The target is a cupin type-2 domain-containing protein from Bacteroidota, and the sequence below may be only one domain of it. Cupins are small proteins built around a barrel of β-strands. The binder is a nanobody, a single antibody domain that reaches its target mainly through three loops, CDR1, CDR2 and CDR3. Every structure, contact and outcome described here was computed from predicted models, and none was measured, so whether any of these designs binds is unknown. Both chains are numbered sequentially from their first residue.

Target sequence: MRSLFFVCIFLIAGRSAAAQTIFHLQEVVVPEDAGNIYVQKLSEDTLTSSYFIQVRDTVRRHYHAHHTEQIFVLEGSGIMFIGTENHEIQAGDYFLIPVGTEHAVRSTGNVPLQVLSIQSPFFDGKDRIFTDE

Starting nanobody: QVQLVESGGGLVQAGGSLRLSCVVSGSIPNVASMGWYRQAPGKQRELVAAISDGGNTDYVDSVKGRFTISKDNAKKTVYLQMNSLKPEDTADYFCNLTPLNPNLPPVWGQGTQVTVSS

The modelled site on the target combined several kinds of surface. Strand residues I37, V39 and Y51 offered greasy contact, and K41, E44 and D45 lay close by with their charges. A loop running from F122 to K126 added two aromatic rings, an acid (D124) and a base (K126). V59, R60 and R128 bordered the far side. In the starting design, CDR2 of the binder faced E44, K41 and K126, CDR1 met F123 and D124, and CDR3 lay across I37, V39, Y51 and V59. This was the first working design, and each round below was compared with the working design of its moment.

The first round made one swap in CDR2, D53→S. It came out level with the working design in the prediction, which stayed as it was. The binder's D53 had formed a salt bridge with the target's K41, and S53 kept a hydrogen bond to the same lysine. Serine has no charge but is still polar, which may be why so little changed.

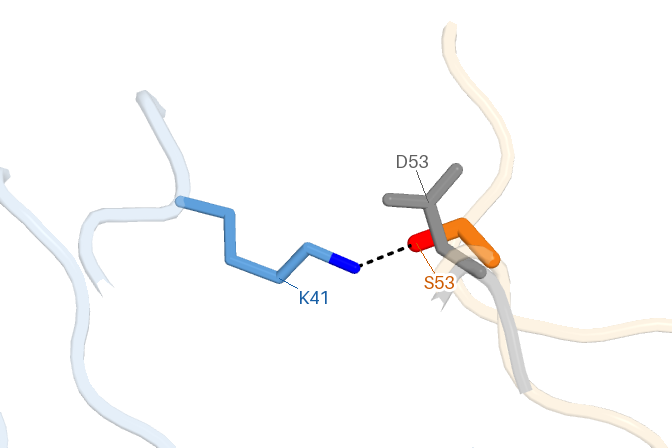
D53→S beside the target's K41, with the old side chain in gray, the new one orange and the target's residues blue. The close-ups each come from a single predicted structure, whose polar contacts are dashed; some don't hold up in repeat predictions, and the text doesn't count them.

The second round changed the end of CDR3 with P105→V. The calculation again saw no real difference, and the swap was not kept. P105 had made only marginal contact with the target's F130, while V105 rested against it more fully. The added greasy contact was probably too small to matter.

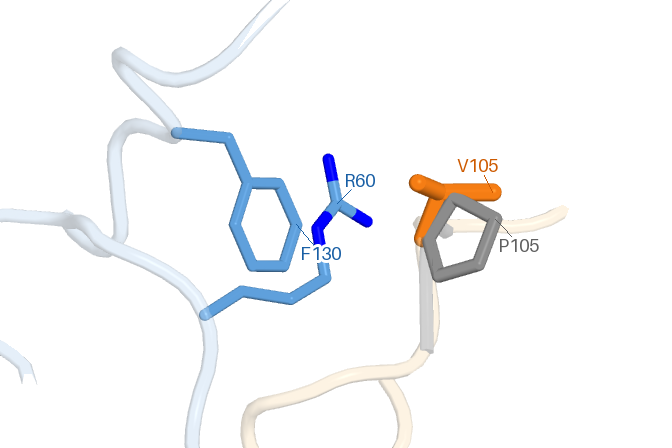
P105→V, drawn with the target's R60 and F130.

The third round returned to CDR2 with S52→R. This variant was predicted to bind more weakly, and the working design stood. S52 had hydrogen-bonded to the target's E44 and touched F122. R52 gained a salt bridge with E44 and also reached D124, but G54 lost its backbone hydrogen bond to E44 and A50 lost its contact with K126. Arginine is much larger than serine, so it may have disturbed its neighbors by more than its new charge pairing returned.

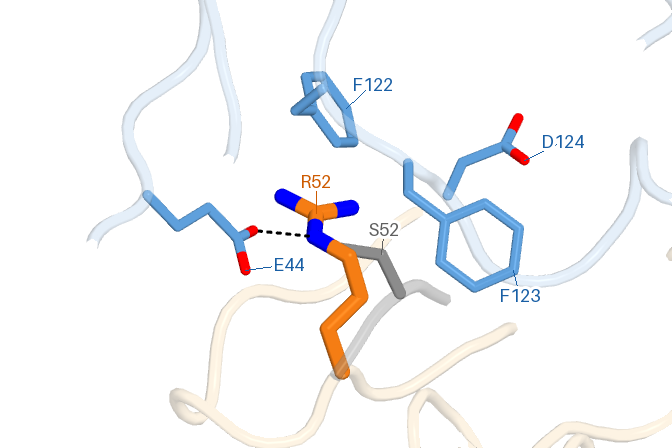
S52→R, drawn with the target's E44, F122, F123 and D124.

The fourth round swapped D58→N, also in CDR2. It was favored by the calculation and became the working design. D58 had formed a salt bridge with the target's K126, whereas N58 hydrogen-bonded to D124. The binder's S33 now hydrogen-bonded to K126, though L100 and N101 lost backbone hydrogen bonds to R128. A likely reason for the gain is that removing a negative charge so near the acidic D124 eased a repulsion.

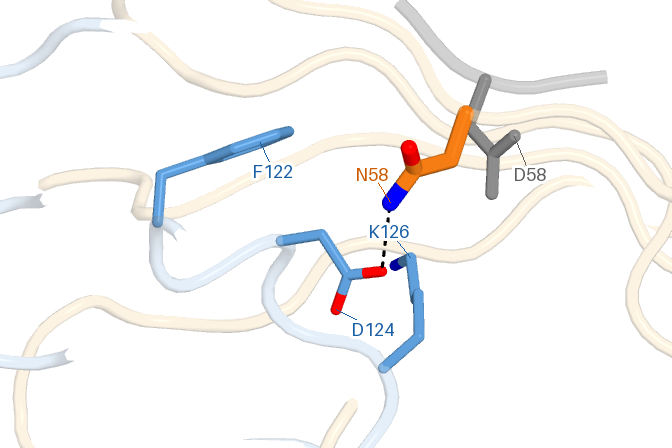
D58→N, drawn with the target's F122, D124 and K126.

The fifth round paired N56→S in CDR2 with L97→F in CDR3. Together they came out behind in the prediction and were dropped. N56 had hydrogen-bonded to E44 and lain against T46 and F122. S56 still bonded to E44 and touched F122, but it lost T46, perhaps because serine is shorter. Residue 97 made only slight contact with K126 before and after. The two swaps were not tested apart.

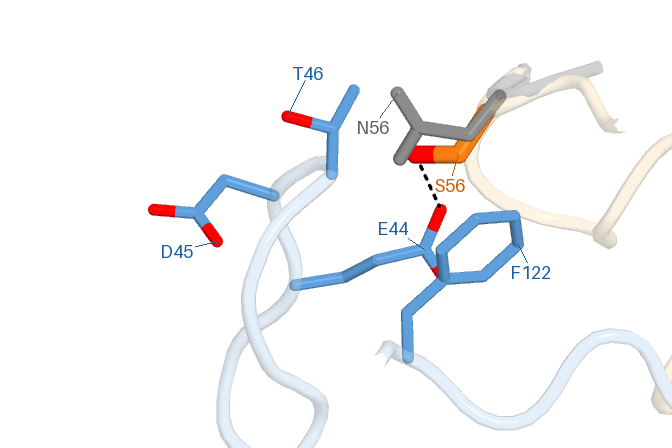
N56→S, drawn with the target's E44, D45, T46 and F122.

The sixth round combined D53→S with two CDR3 swaps, P102→I and N103→D. The trio was predicted to bind more tightly, and all three were carried forward. S53 again hydrogen-bonded to K41. P102 had touched I37, V59 and R128, and I102 kept those contacts while adding H62 and F130. N103 had bonded to T58 and R60, and D103 gave that up for a hydrogen bond to N36. N101 also gained a side-chain hydrogen bond to the backbone of I37. The broader greasy contact of isoleucine may have helped, but the round cannot divide the credit.

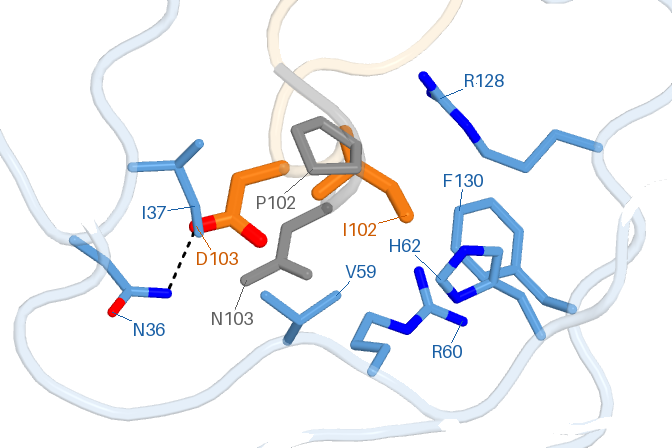
P102→I and N103→D, drawn with the target's N36, I37, V59, R60, H62, R128 and F130.

The seventh round made three swaps, N56→T, N101→L and D103→R. They were strongly disfavored by the calculation, and the working design was unchanged. No reliable placement on the target came out of the modelling, so there are no new contacts to compare. In the working design, N56 bonded to E44, N101 to the backbone of I37, and D103 to N36. Leucine cannot make the hydrogen bond that N101 made, which may be part of the loss.

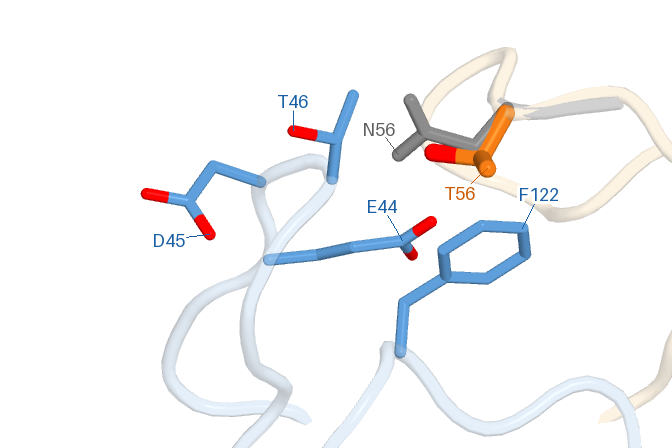
N56→T, with the variant laid onto the earlier design's pose near the target's E44, D45, T46 and F122.

The eighth round tested position 101 in CDR3 by itself, with N101→W. It came out far behind in the prediction and was discarded. N101 had touched I37 and hydrogen-bonded to its backbone, but the tryptophan variant could not be placed with confidence. Tryptophan is far larger than asparagine, and probably did not fit in the same space.

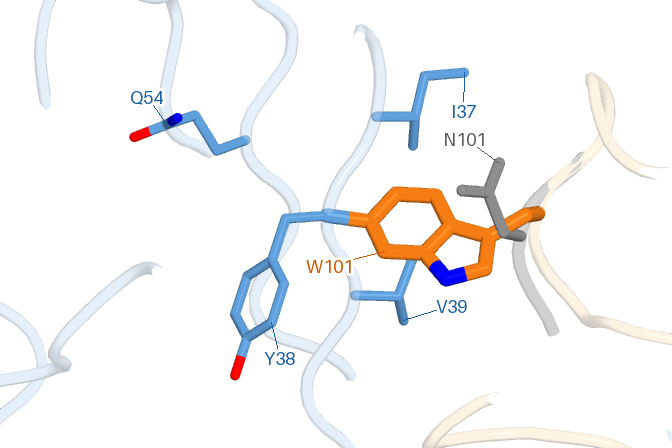
N101→W, drawn with the target's I37, Y38, V39 and Q54.

The ninth round joined two CDR3 swaps, T98→A and L104→V. The pair was predicted to bind more weakly, so neither was kept. T98 had touched G125 and hydrogen-bonded to K126. A98 kept the first contact but, with no polar group on its side chain, lost the second. N96 lost its own hydrogen bond to K126 as well. Residue 104 had no steady contact with the target in either form, so the change at 98 is the likelier cause, though this was not tested separately.

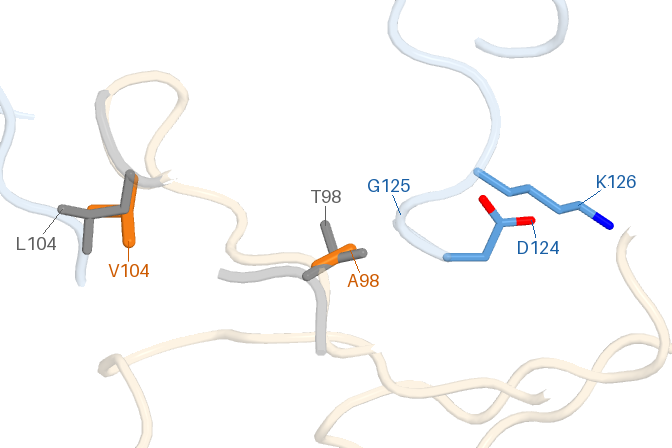
T98→A and L104→V, drawn with the target's D124, G125 and K126.

The tenth round spread three swaps over the three loops: N30→K, G54→Y and N101→I. The calculation disfavored them by a wide margin, and the working design stayed. Again the modelling gave no trustworthy pose. N30 had only brushed V39, while G54 had a backbone hydrogen bond to E44 and N101 a side-chain bond to the backbone of I37. Glycine has no side chain, so a bulky tyrosine at 54 may have been hard to accommodate, but the three effects cannot be separated.

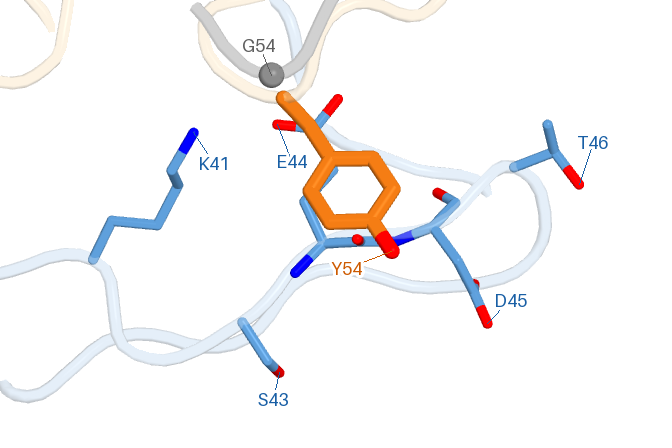
G54→Y, with the variant laid onto the earlier design's pose near the target's K41, S43, E44, D45 and T46.

The eleventh round combined G54→F with I102→P and D103→N, the last two restoring the starting residues. It fell far behind in the prediction and was rejected. F54 lay against K41, S43 and E44 but lost the backbone hydrogen bond that G54 had made to E44. P102 no longer reached H62, R128 or F130. N103 recovered its bonds to T58 and R60 and lost the one to N36. The smaller greasy contact at 102 may have contributed, alongside the bulk at 54.

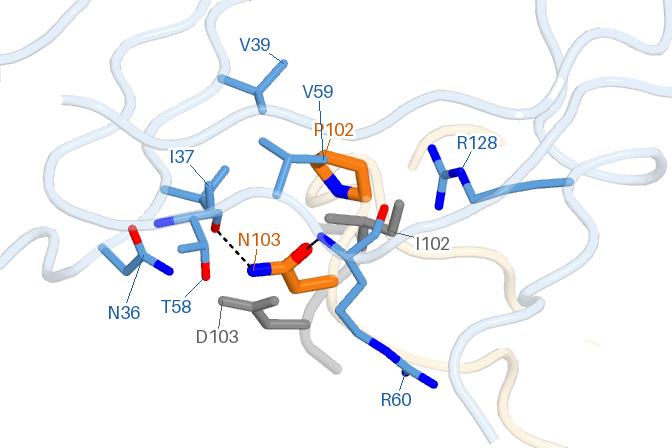
I102→P and D103→N, drawn with the target's N36, I37, V39, T58, V59, R60 and R128.

The twelfth round paired A50→D in CDR2 with L100→F in CDR3. This variant came out behind in the prediction, and the working design held. F100 kept the contacts of L100 with V39, Y51 and F123 and added I53. D50 still touched K126 but sat close to D124. Two like charges repel, which may have outweighed the extra contact.

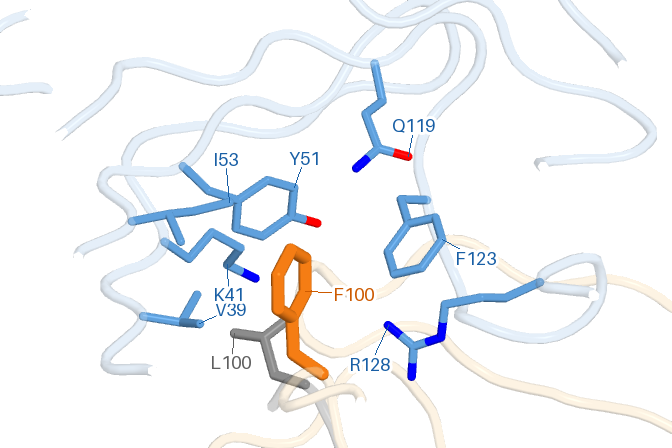
L100→F, drawn with the target's V39, K41, Y51, I53, Q119, F123 and R128.

The thirteenth round swapped M34→T in CDR1, N56→Y in CDR2 and L100→M in CDR3. The trio was disfavored by the calculation and went no further. Y56 lay against E44, D45, T46 and F122 but lost the hydrogen bond that N56 had made to E44. M100 touched the same residues as L100, and position 34 was marginal throughout. The lost bond is one possible reason, but the contacts do not settle it.

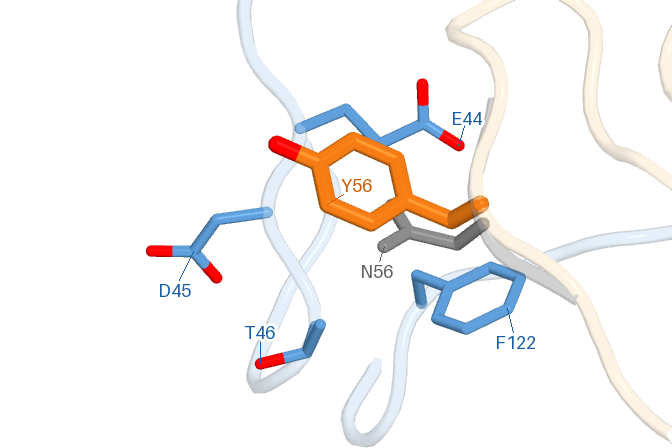
N56→Y, drawn with the target's E44, D45, T46 and F122.

The fourteenth round brought N30→F, N56→R and N96→I together. They were predicted to bind much more weakly, and none was kept. The binder settled in a different pose, where R56 met the target's Q90 instead of E44, T46 and F122. F30 and I96 had no steady contact, and the hydrogen bond from N96 to K126 was gone. Isoleucine's side chain cannot form such a bond, but the change of pose hides what each swap did.

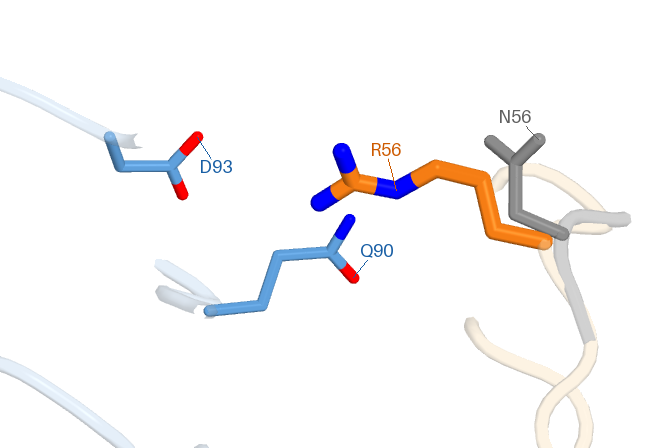
N56→R, with the old binder laid onto the new pose near the target's Q90 and D93.

The fifteenth round changed A50→I and L100→T. The pair came out far behind in the prediction, leaving the working design in place. A50 had touched K126, and L100 had covered V39, Y51 and F123, but the variant had no dependable pose. Threonine is smaller and more polar than leucine, so it probably suited that greasy patch less well. The bulkier residue at 50 may also have played a part.

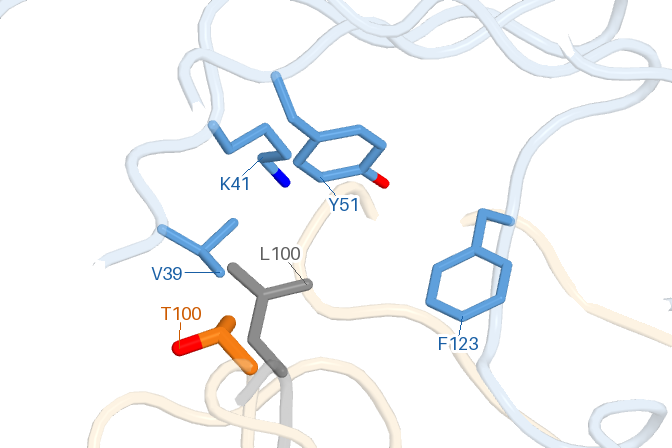
L100→T, with the variant laid onto the earlier design's pose near the target's V39, K41, Y51 and F123.

The sixteenth round tested position 54 by itself, with G54→T. It was heavily disfavored by the calculation and was dropped. T54 still hydrogen-bonded to E44, but through its side chain, and the backbone bond of G54 was lost. Nearby, A32 lost F123 and L100 lost V39. Even a modest side chain seems to have been too much here.

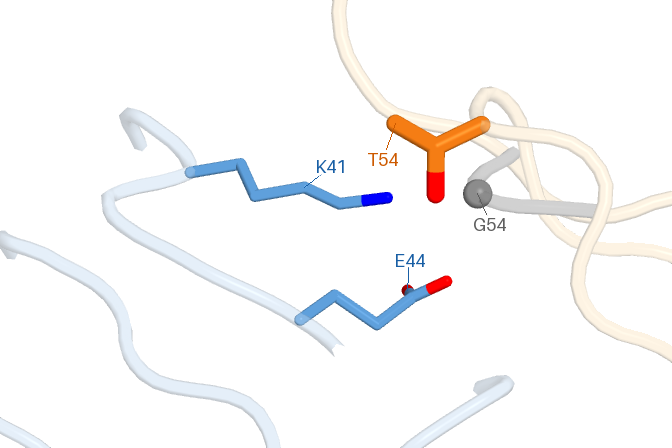
G54→T, drawn with the target's K41 and E44.

The seventeenth round combined A32→L in CDR1 with P106→D in CDR3. The pair was predicted to bind more tightly, and both became part of the working design. A32 had touched only F123, while L32 reached Y51, F123 and D124. The pose shifted a little, and T98 lost G125 and L100 lost F123. Residue 106 had no steady contact before or after. Leucine's larger greasy surface beside two aromatic rings is a plausible reason, though D106 was never tested alone.

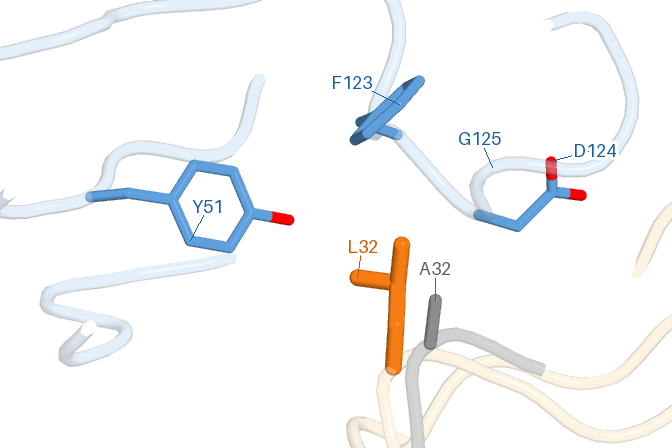
A32→L, drawn with the target's Y51, F123, D124 and G125.

That last working design was the best overall. It carried A32→L, D53→S, D58→N, P102→I, N103→D and P106→D, and it was predicted to bind far more tightly than the starting design.

Final nanobody: QVQLVESGGGLVQAGGSLRLSCVVSGSIPNVLSMGWYRQAPGKQRELVAAISSGGNTNYVDSVKGRFTISKDNAKKTVYLQMNSLKPEDTADYFCNLTPLNIDLPDVWGQGTQVTVSS

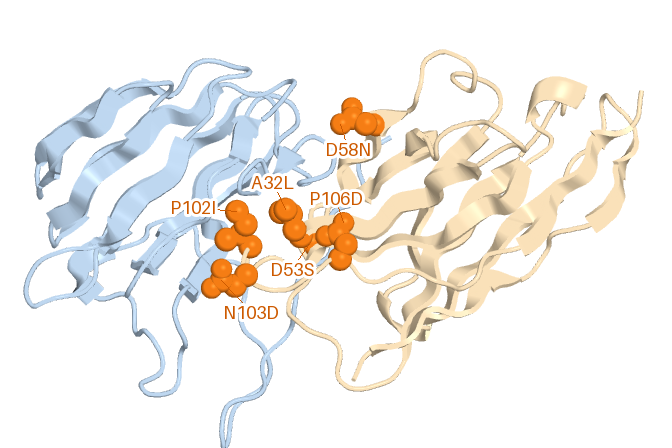
The whole final complex, with the target in pale blue, the binder in pale orange, and the side chains that differ from the start as orange spheres.

What this target wants, as far as the predictions go, is a binder that matches greasy and polar patches lying side by side. Against V39, Y51 and F123, they favored leucine at 32 and 100. Phenylalanine, methionine and threonine at 100 all lost, though always alongside other swaps. Near I37, V59, H62 and F130, isoleucine at 102 arrived in a winning trio with aspartate at 103, so their separate worth is open.

The polar positions seemed less forgiving. Asparagine at 101, bonded to the backbone of I37, lost badly when replaced by tryptophan alone, and also when leucine or isoleucine came in with other changes. Asparagine at 56, facing E44, T46 and F122, was not improved by serine, threonine, tyrosine or arginine, each tried in company. Polar residues at 96 and 98 suited K126, though that evidence is also mixed with other swaps.

Around E44 and D124, the predictions favored small or uncharged residues. Glycine at 54 is the clearest case: threonine alone was far worse, and so were the sets containing tyrosine or phenylalanine. Serine at 52 was preferred to arginine, and asparagine at 58 to aspartate. Alanine at 50 outdid aspartate and isoleucine, again in mixed rounds. Position 53 was tolerant, since serine did about as well as aspartate opposite K41.

The things to avoid, then, are bulk at 54, a new negative charge facing D124, and the loss of a polar side chain where it already has a partner. An added contact, even a salt bridge, is no guarantee of a better prediction if it disturbs the contacts around it.